The target is an anti-sigma factor antagonist from an unclassified Streptomyces.

Target sequence: MLRVTGELDHYTGPVLRQATEAALLDRGAGTVADLSGVQYCDSTGITVIINAHHRAEAIGTAFVIADSSPTMAELFKVLGLDQFLTCYPTVREAVAALTA

Starting nanobody sequence: QVQLVETGGGLVQPGGSLRLSCAASGFTFSESLLGWARQVPGKGLEWVSYILSNGVALYQDSVKGRFTISRDNAKSTVYLQMNSLKPEDTAVYYCATLTGYRGGYGSGLSWGQGTQVTVSS

Co-folded model of the target and the binder:
Amino acid sequence: MLRVTGELDHYTGPVLRQATEAALLDRGAGTVADLSGVQYCDSTGITVIINAHHRAEAIGTAFVIADSSPTMAELFKVLGLDQFLTCYPTVREAVAALTA
Amino acid sequence: QVQLVETGGGLVQPGGSLRLSCAASGFTFSESLLGWARQVPGKGLEWVSYILSNGVALYQDSVKGRFTISRDNAKSTVYLQMNSLKPEDTAVYYCATLTGYRGGYGSGLSWGQGTQVTVSS
Repeated sequence: MLRVTGELDHYTGPVLRQATEAALLDRGAGTVADLSGVQYCDSTGITVIINAHHRAEAIGTAFVIADSSPTMAELFKVLGLDQFLTCYPTVREAVAALTA
Repeated sequence: QVQLVETGGGLVQPGGSLRLSCAASGFTFSESLLGWARQVPGKGLEWVSYILSNGVALYQDSVKGRFTISRDNAKSTVYLQMNSLKPEDTAVYYCATLTGYRGGYGSGLSWGQGTQVTVSS
């Protein structure tokens, strides 16, 4: 599970990208990204999230979003990303979905 | 200062094609998400398509298979190829980019002036 706080931008994106790749390669039941602590996101942040989604599809594992901050929820809706990403209201619900 | 200038709109018959262009300046184009939204008469603004800095493209379901977004980083231009146009595609099309988002609708998005697309027999 990946817990993300603060800013998703070109300074923090490489760290998140590396952590996401490591989590996806571990495979297990899948990867949950907890975005509840995110307060700022730019184009780099969105690219990392979308690439994680596509990478998960390519290797046959799950990548889901949980507990989006108000900032991220607004951004996802504006960009239409809630139509492509699998999102759950809470981490508990996301984990339950992956382990059922 | 971010500037986005849309061109390529016009009147076209159903089944026809148009190619929209958006010339961009005032930001690092190659690192940015760019996309298109449209204002349908009597309705709110709706997302159409966008392309990430790495070339990954996303589309609203109603335009998948008909519209293709692309970018030319050397010319700082994003394109929307619209094929098999339908009357419901009639709208003002706006180019947009994300510069950073902290909440509040539109606070990190920059928009062009729009170009009219009219699909009518």

All structures here are modelled, and the effects on binding are estimates that no experiment has tested.

What does S53A, in the nanobody's CDR2, do to binding?

Prediction: The swap is tolerated. Serine only grazes target T47, and so does alanine, which suggests that the hydroxyl contributes little here. The starting nanobody remains the reference, the best design so far, on which each new one is built and against which it is judged.

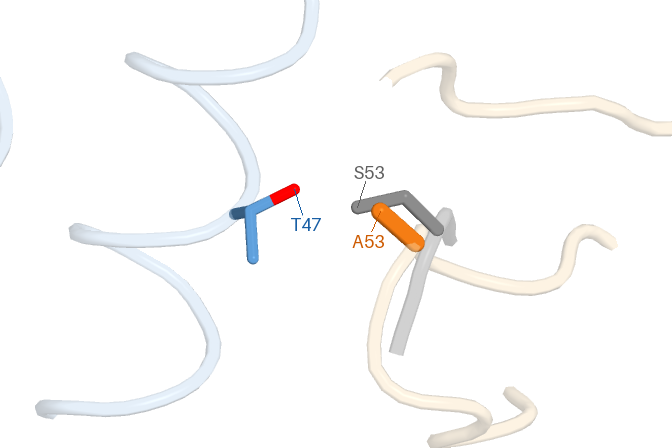
S53A beside target T47, with the old side chain in gray, the new one in orange and the target in blue. Each close-up shows one of several predicted models, with close polar atoms joined by dashes; the text goes by what most predictions agree on, which may be fewer bonds.

How does S32H in CDR1 fare together with L52A in CDR2?

Prediction: Modelled binding is about the same, and the reference stays. Histidine rests against target S43, which serine hardly reaches, while alanine keeps leucine's contact with target T47 but loses I50. Binder framework residue W47 adds a hydrogen bond to the target's V78 backbone. Small gains and losses may cancel.

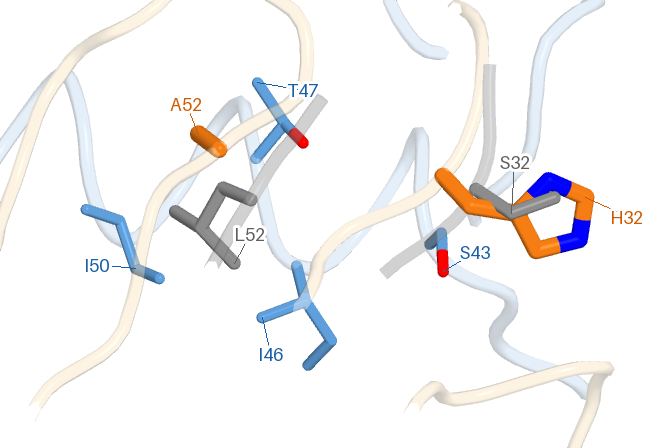
S32H and L52A with target S43, I46, T47 and I50.

What if L52A is paired with S32N?

Prediction: This pair is also tolerated, without displacing the reference. Asparagine meets target S43 as histidine does, and alanine again gives up target I50. The bond from binder W47 to target V78 reappears, and binder Y50 reaches target F84, to no net benefit.

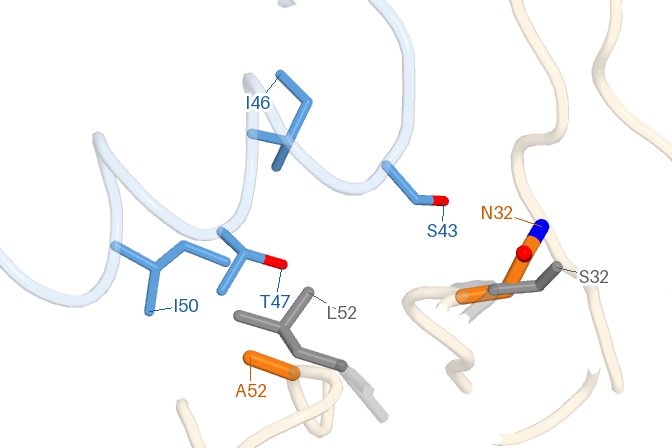
S32N and L52A with target S43, I46, T47 and I50.

What happens with Y101R in CDR3?

Prediction: The swap is damaging and is dropped. Tyrosine lies against target T71, E74 and L75, hydrogen bonds to E74, and pairs its backbone with that of target C41. Arginine might seem a natural partner for glutamate, but this design cannot be placed reliably on the target. Losing the flat ring is a plausible cost.

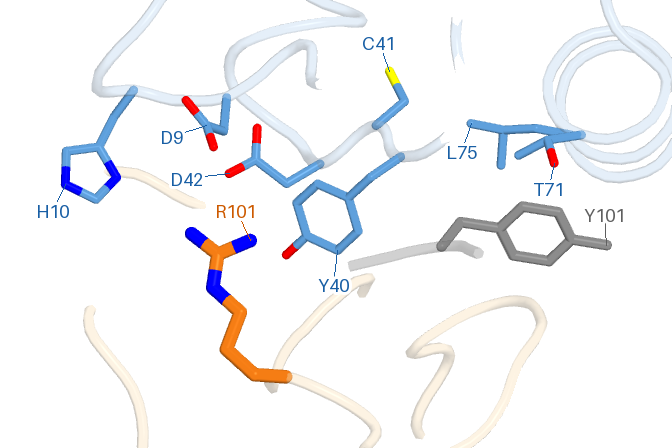
Y101R, overlaid on the reference pose, near target Y40, C41, D42, T71 and L75.

How do L33P in CDR1 and L58F in CDR2 affect the complex?

Prediction: They are expected to destabilize it severely, and neither is kept. Binder L33 touches target S43 and I46 and hydrogen bonds to S43 through its backbone, while binder L58 leans on target F84. Proline lacks an amide hydrogen and could disrupt that bond, and phenylalanine could crowd its neighbours. With no dependable model of this complex, either swap may be responsible.

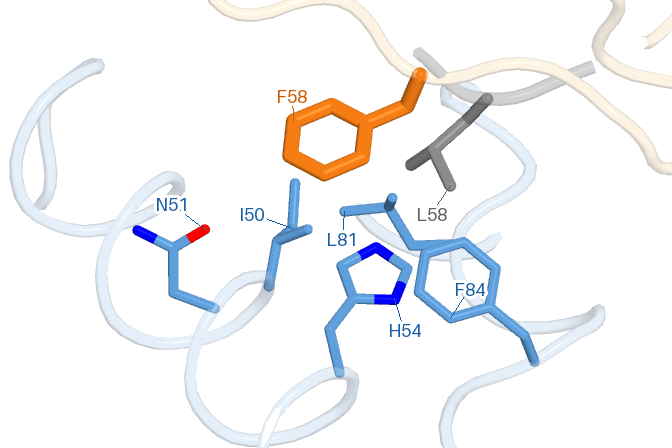
L58F among target I50, N51, H54, L81 and F84.

What about V56G in CDR2 with Y101K?

Prediction: Predicted binding is weaker, so the reference holds. Valine only brushes target I50, N51 and H54, though glycine could loosen the binder's loop. Lysine, like arginine, replaces a well-seated ring with a flexible, charged chain. Both explanations are tentative, as the new binding geometry is uncertain.

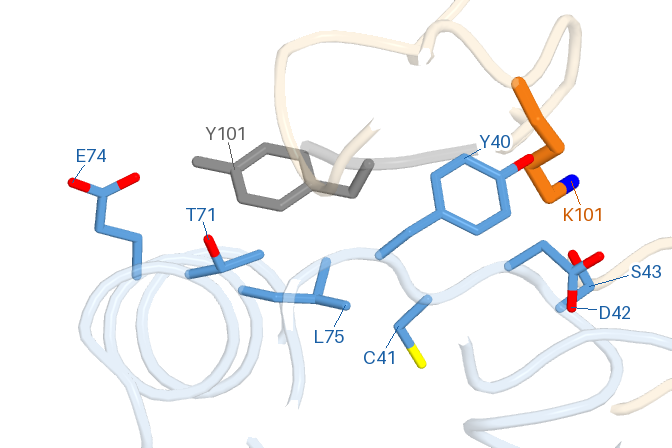
Y101K, overlaid on the reference pose, near target C41, T71, E74 and L75.

What does Y101F do on its own?

Prediction: The modelled interface holds steady, and the reference is unchanged. Phenylalanine loses the hydrogen bond to target E74 but preserves the backbone bond to C41 and the packing against T71, E74 and L75. The ring apparently matters more than its hydroxyl.

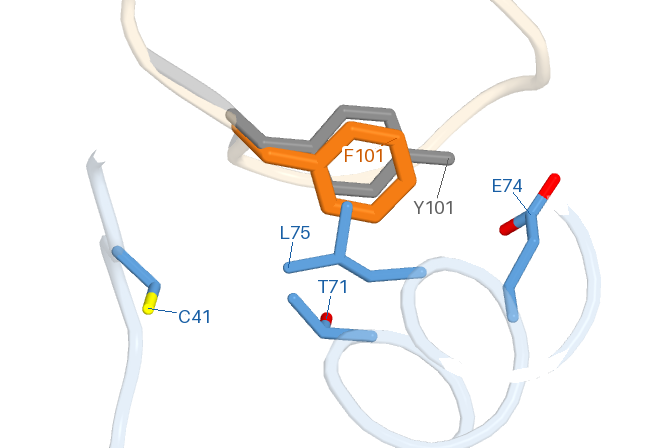
Y101F with target C41, T71, E74 and L75.

How does a design with L52Y in CDR2 and R102L in CDR3 compare?

Prediction: The modelled interface deteriorates, and both swaps are discarded. Arginine forms a salt bridge with target E7 and lies along target Y40, and leucine cannot supply that charge. Tyrosine may also be too bulky beside target T47 and I50. No trustworthy placement emerges to separate these possibilities.

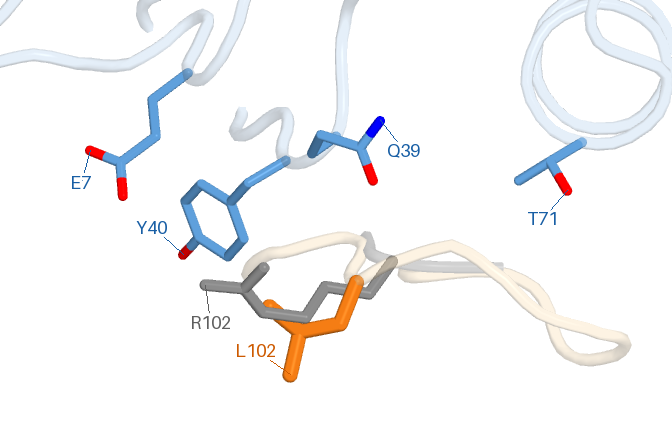
R102L with target E7, Q39, Y40 and T71.

What comes of combining S32H with L98D in CDR3?

Prediction: The combination is damaging and is left behind. Binder L98 sits against target D42 and L75, with a backbone hydrogen bond to S43. The new contacts are unresolved, but aspartate would bring a negative charge next to another aspartate and a hydrophobic side chain. Since S32H is tolerated alongside L52A, L98D is the likelier cause.

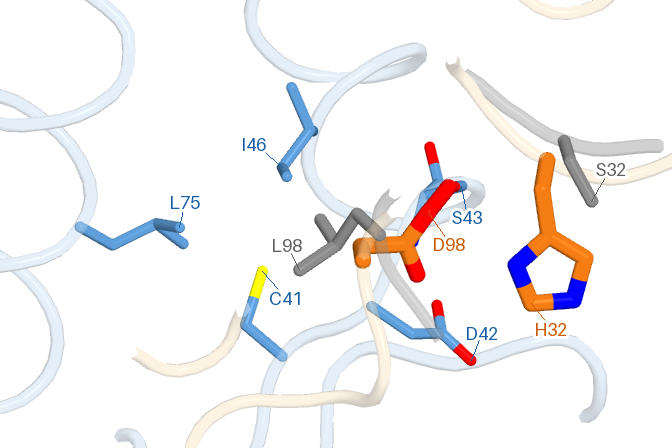
L98D and S32H with target C41, D42, S43, I46 and L75.

What is the effect of Y50W in CDR2?

Prediction: Predicted binding is stronger, and this design becomes the reference. Like tyrosine, tryptophan presses against target L79 and hydrogen bonds to its backbone. Binder L109 now meets L79 too. The larger indole ring may cover this hydrophobic stretch of helix more fully while still offering a hydrogen bond donor.

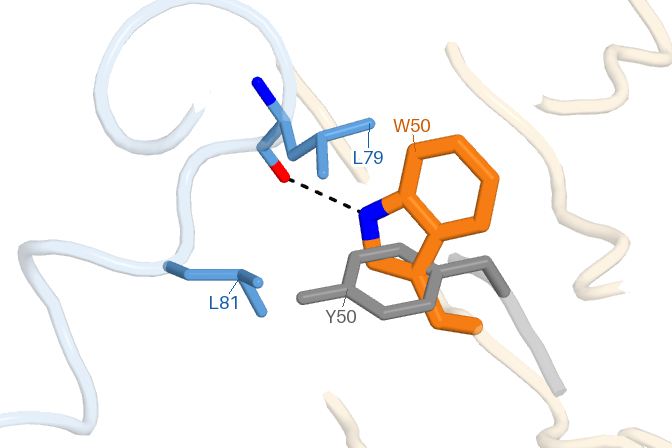
Y50W with target L79 and L81.

With W50 in place, what do L98V and Y101A do in CDR3?

Prediction: They are expected to destabilize the complex, so neither carries forward. Valine retains the contact with target D42 and the backbone bond to S43, and adds packing against S43 and L79. Alanine keeps only the backbone bond to target C41, abandoning T71, E74 and L75, and binder L109 loses target L79. The missing ring seems the main cost, although the swaps are not tested separately.

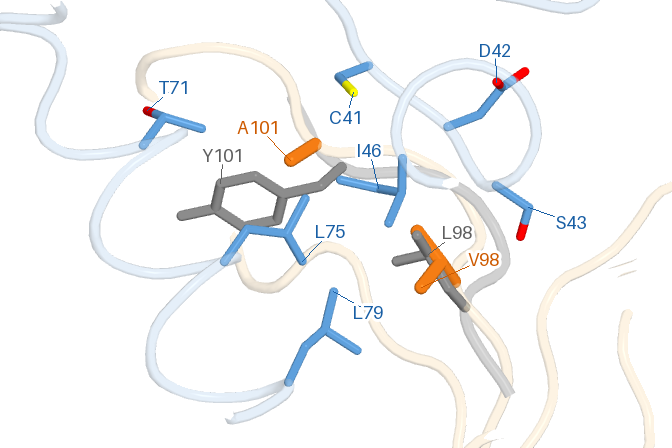
L98V and Y101A with target C41, D42, S43, T71, L75 and L79.

How does the interface respond to L52T with Y101H?

Prediction: The modelled interface improves, giving a new reference. Threonine maintains the contacts with target T47 and I50 and adds a hydrogen bond to N51. Histidine preserves tyrosine's contacts and adds a bond to the target's T71 backbone. Elsewhere, binder W50 and Q60 reach target F84 and binder V56 meets target H54, while binder W47 loses target G80. Both new side chains combine packing with polar bonding, so either could account for the gain.

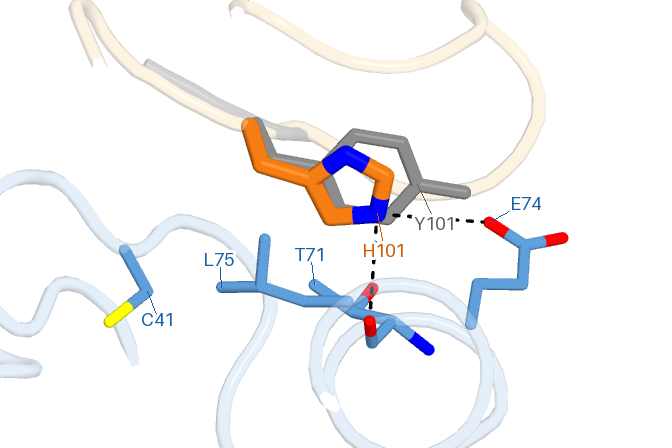
Y101H with target C41, T71, E74 and L75.

What happens when S32H is paired with R102N?

Prediction: The pair is advantageous, and both swaps join the reference. Asparagine gives up the salt bridge to target E7 but nestles among target Y40, C41, T71, M72 and L75. It hydrogen bonds to T71 and, through both backbone and side chain, to the C41 backbone. Binder H32 settles against target S43.

The neighbours adjust. Binder H101 cedes its backbone bond with target C41 and contacts Y40, binder L98 trades its bond to target S43 for packing against S43 and L79, and binder Q60 leaves target F84. A short amide seems well suited to the target loop's exposed backbone, but S32H may share the credit.

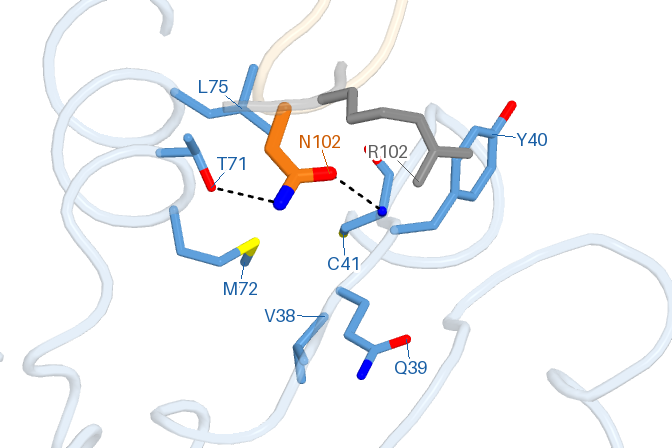
R102N with target Y40, C41, T71, M72 and L75.

Where do L33I and T52A leave the design?

Prediction: Predicted binding is essentially unchanged, and the reference stands. Isoleucine reproduces leucine's contacts with target S43 and I46, backbone bond included, and alanine still touches target T47 and I50. Binder S53 gains hydrogen bonds to target T47 and binder V56 reaches target I50, while binder L98 loses target S43. Extra contacts do not necessarily make a better design.

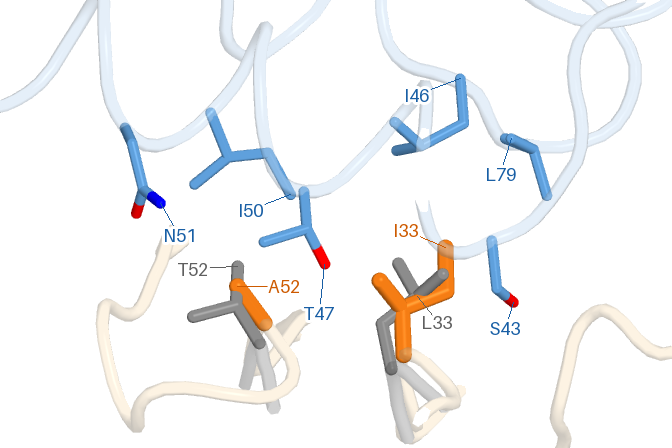
L33I and T52A with target S43, I46, T47 and I50.

What follows from the reversal W50Y together with L98D?

Prediction: The design is severely damaged and is set aside. In the reference, W50 covers target L79 and F84, and L98 spans target D42, S43, L75 and L79. No reliable arrangement is found for the new complex. A smaller ring and a charge beside those leucines probably both hurt, in line with the earlier design carrying L98D.

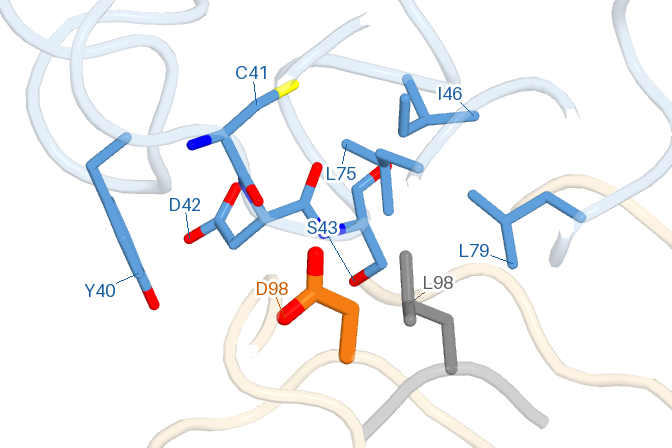
L98D with target D42, S43, L75 and L79.

And how does W50Y fare with V56A?

Prediction: Predicted binding is much weaker, and the reference is retained. Tyrosine keeps the backbone bond to target L79 and touches L79, L81 and F84. Alanine still meets target H54, to which binder A57 adds a backbone hydrogen bond. Binder L98 loses target L79, but the contacts hardly explain so large a drop. Its direction agrees with the earlier preference for tryptophan, though V56A may contribute.

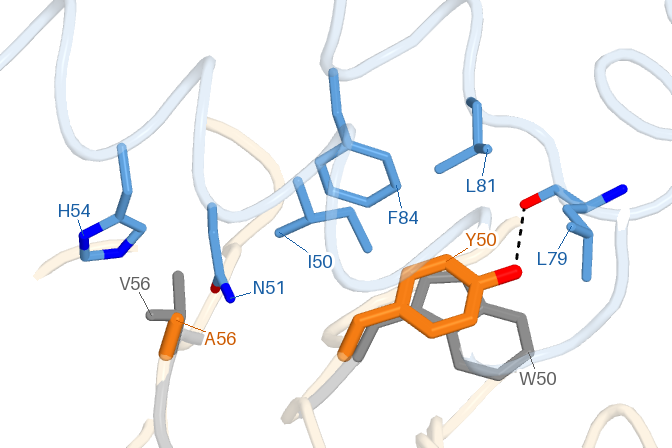
W50Y and V56A with target H54, L79, L81 and F84.

The best design overall carries S32H, Y50W, L52T, Y101H and R102N. Its interface is modelled with confidence, and its predicted binding is far stronger than that of the starting nanobody.

Final sequence: QVQLVETGGGLVQPGGSLRLSCAASGFTFSEHLLGWARQVPGKGLEWVSWITSNGVALYQDSVKGRFTISRDNAKSTVYLQMNSLKPEDTAVYYCATLTGHNGGYGSGLSWGQGTQVTVSS

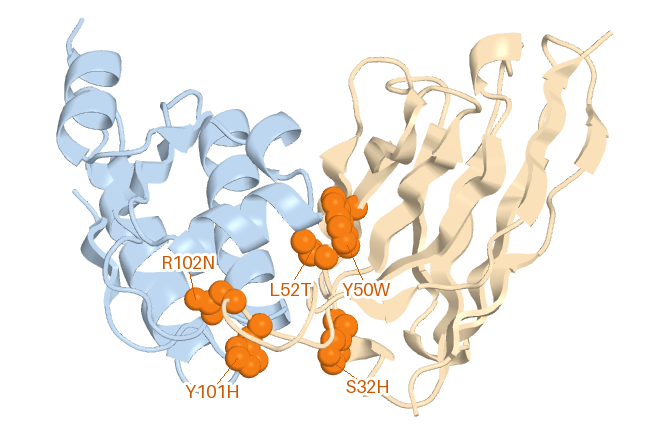
The final complex, with the target in pale blue, the binder in pale orange and the swapped side chains as orange spheres.

The predictions favor a binder that covers the target's hydrophobic L75, V78, L79 and F84 with nonpolar side chains, here W47, W50, L58, L98 and L109. Tryptophan at binder position 50, which both packs and bonds to the target backbone, is the only gain traced to a single swap.

Near target Y40 and C41, the models favor a ring at binder position 101, whether tyrosine, phenylalanine or histidine, and a hydrogen-bonding asparagine at 102. Along the target helix from S43 to H54, they accept leucine or isoleucine at binder position 33 and a modest side chain such as threonine at 52, with binder N54 bonding to target N51. Support for H32, T52, H101 and N102 comes only from paired swaps, and binder positions 32 and 53 appear permissive.

The predictions argue against arginine, lysine or alanine at binder position 101, aspartate at 98 and a return to tyrosine at 50. L33P, L58F, L52Y, R102L and shrinking V56 also call for caution, though each appears only alongside another swap.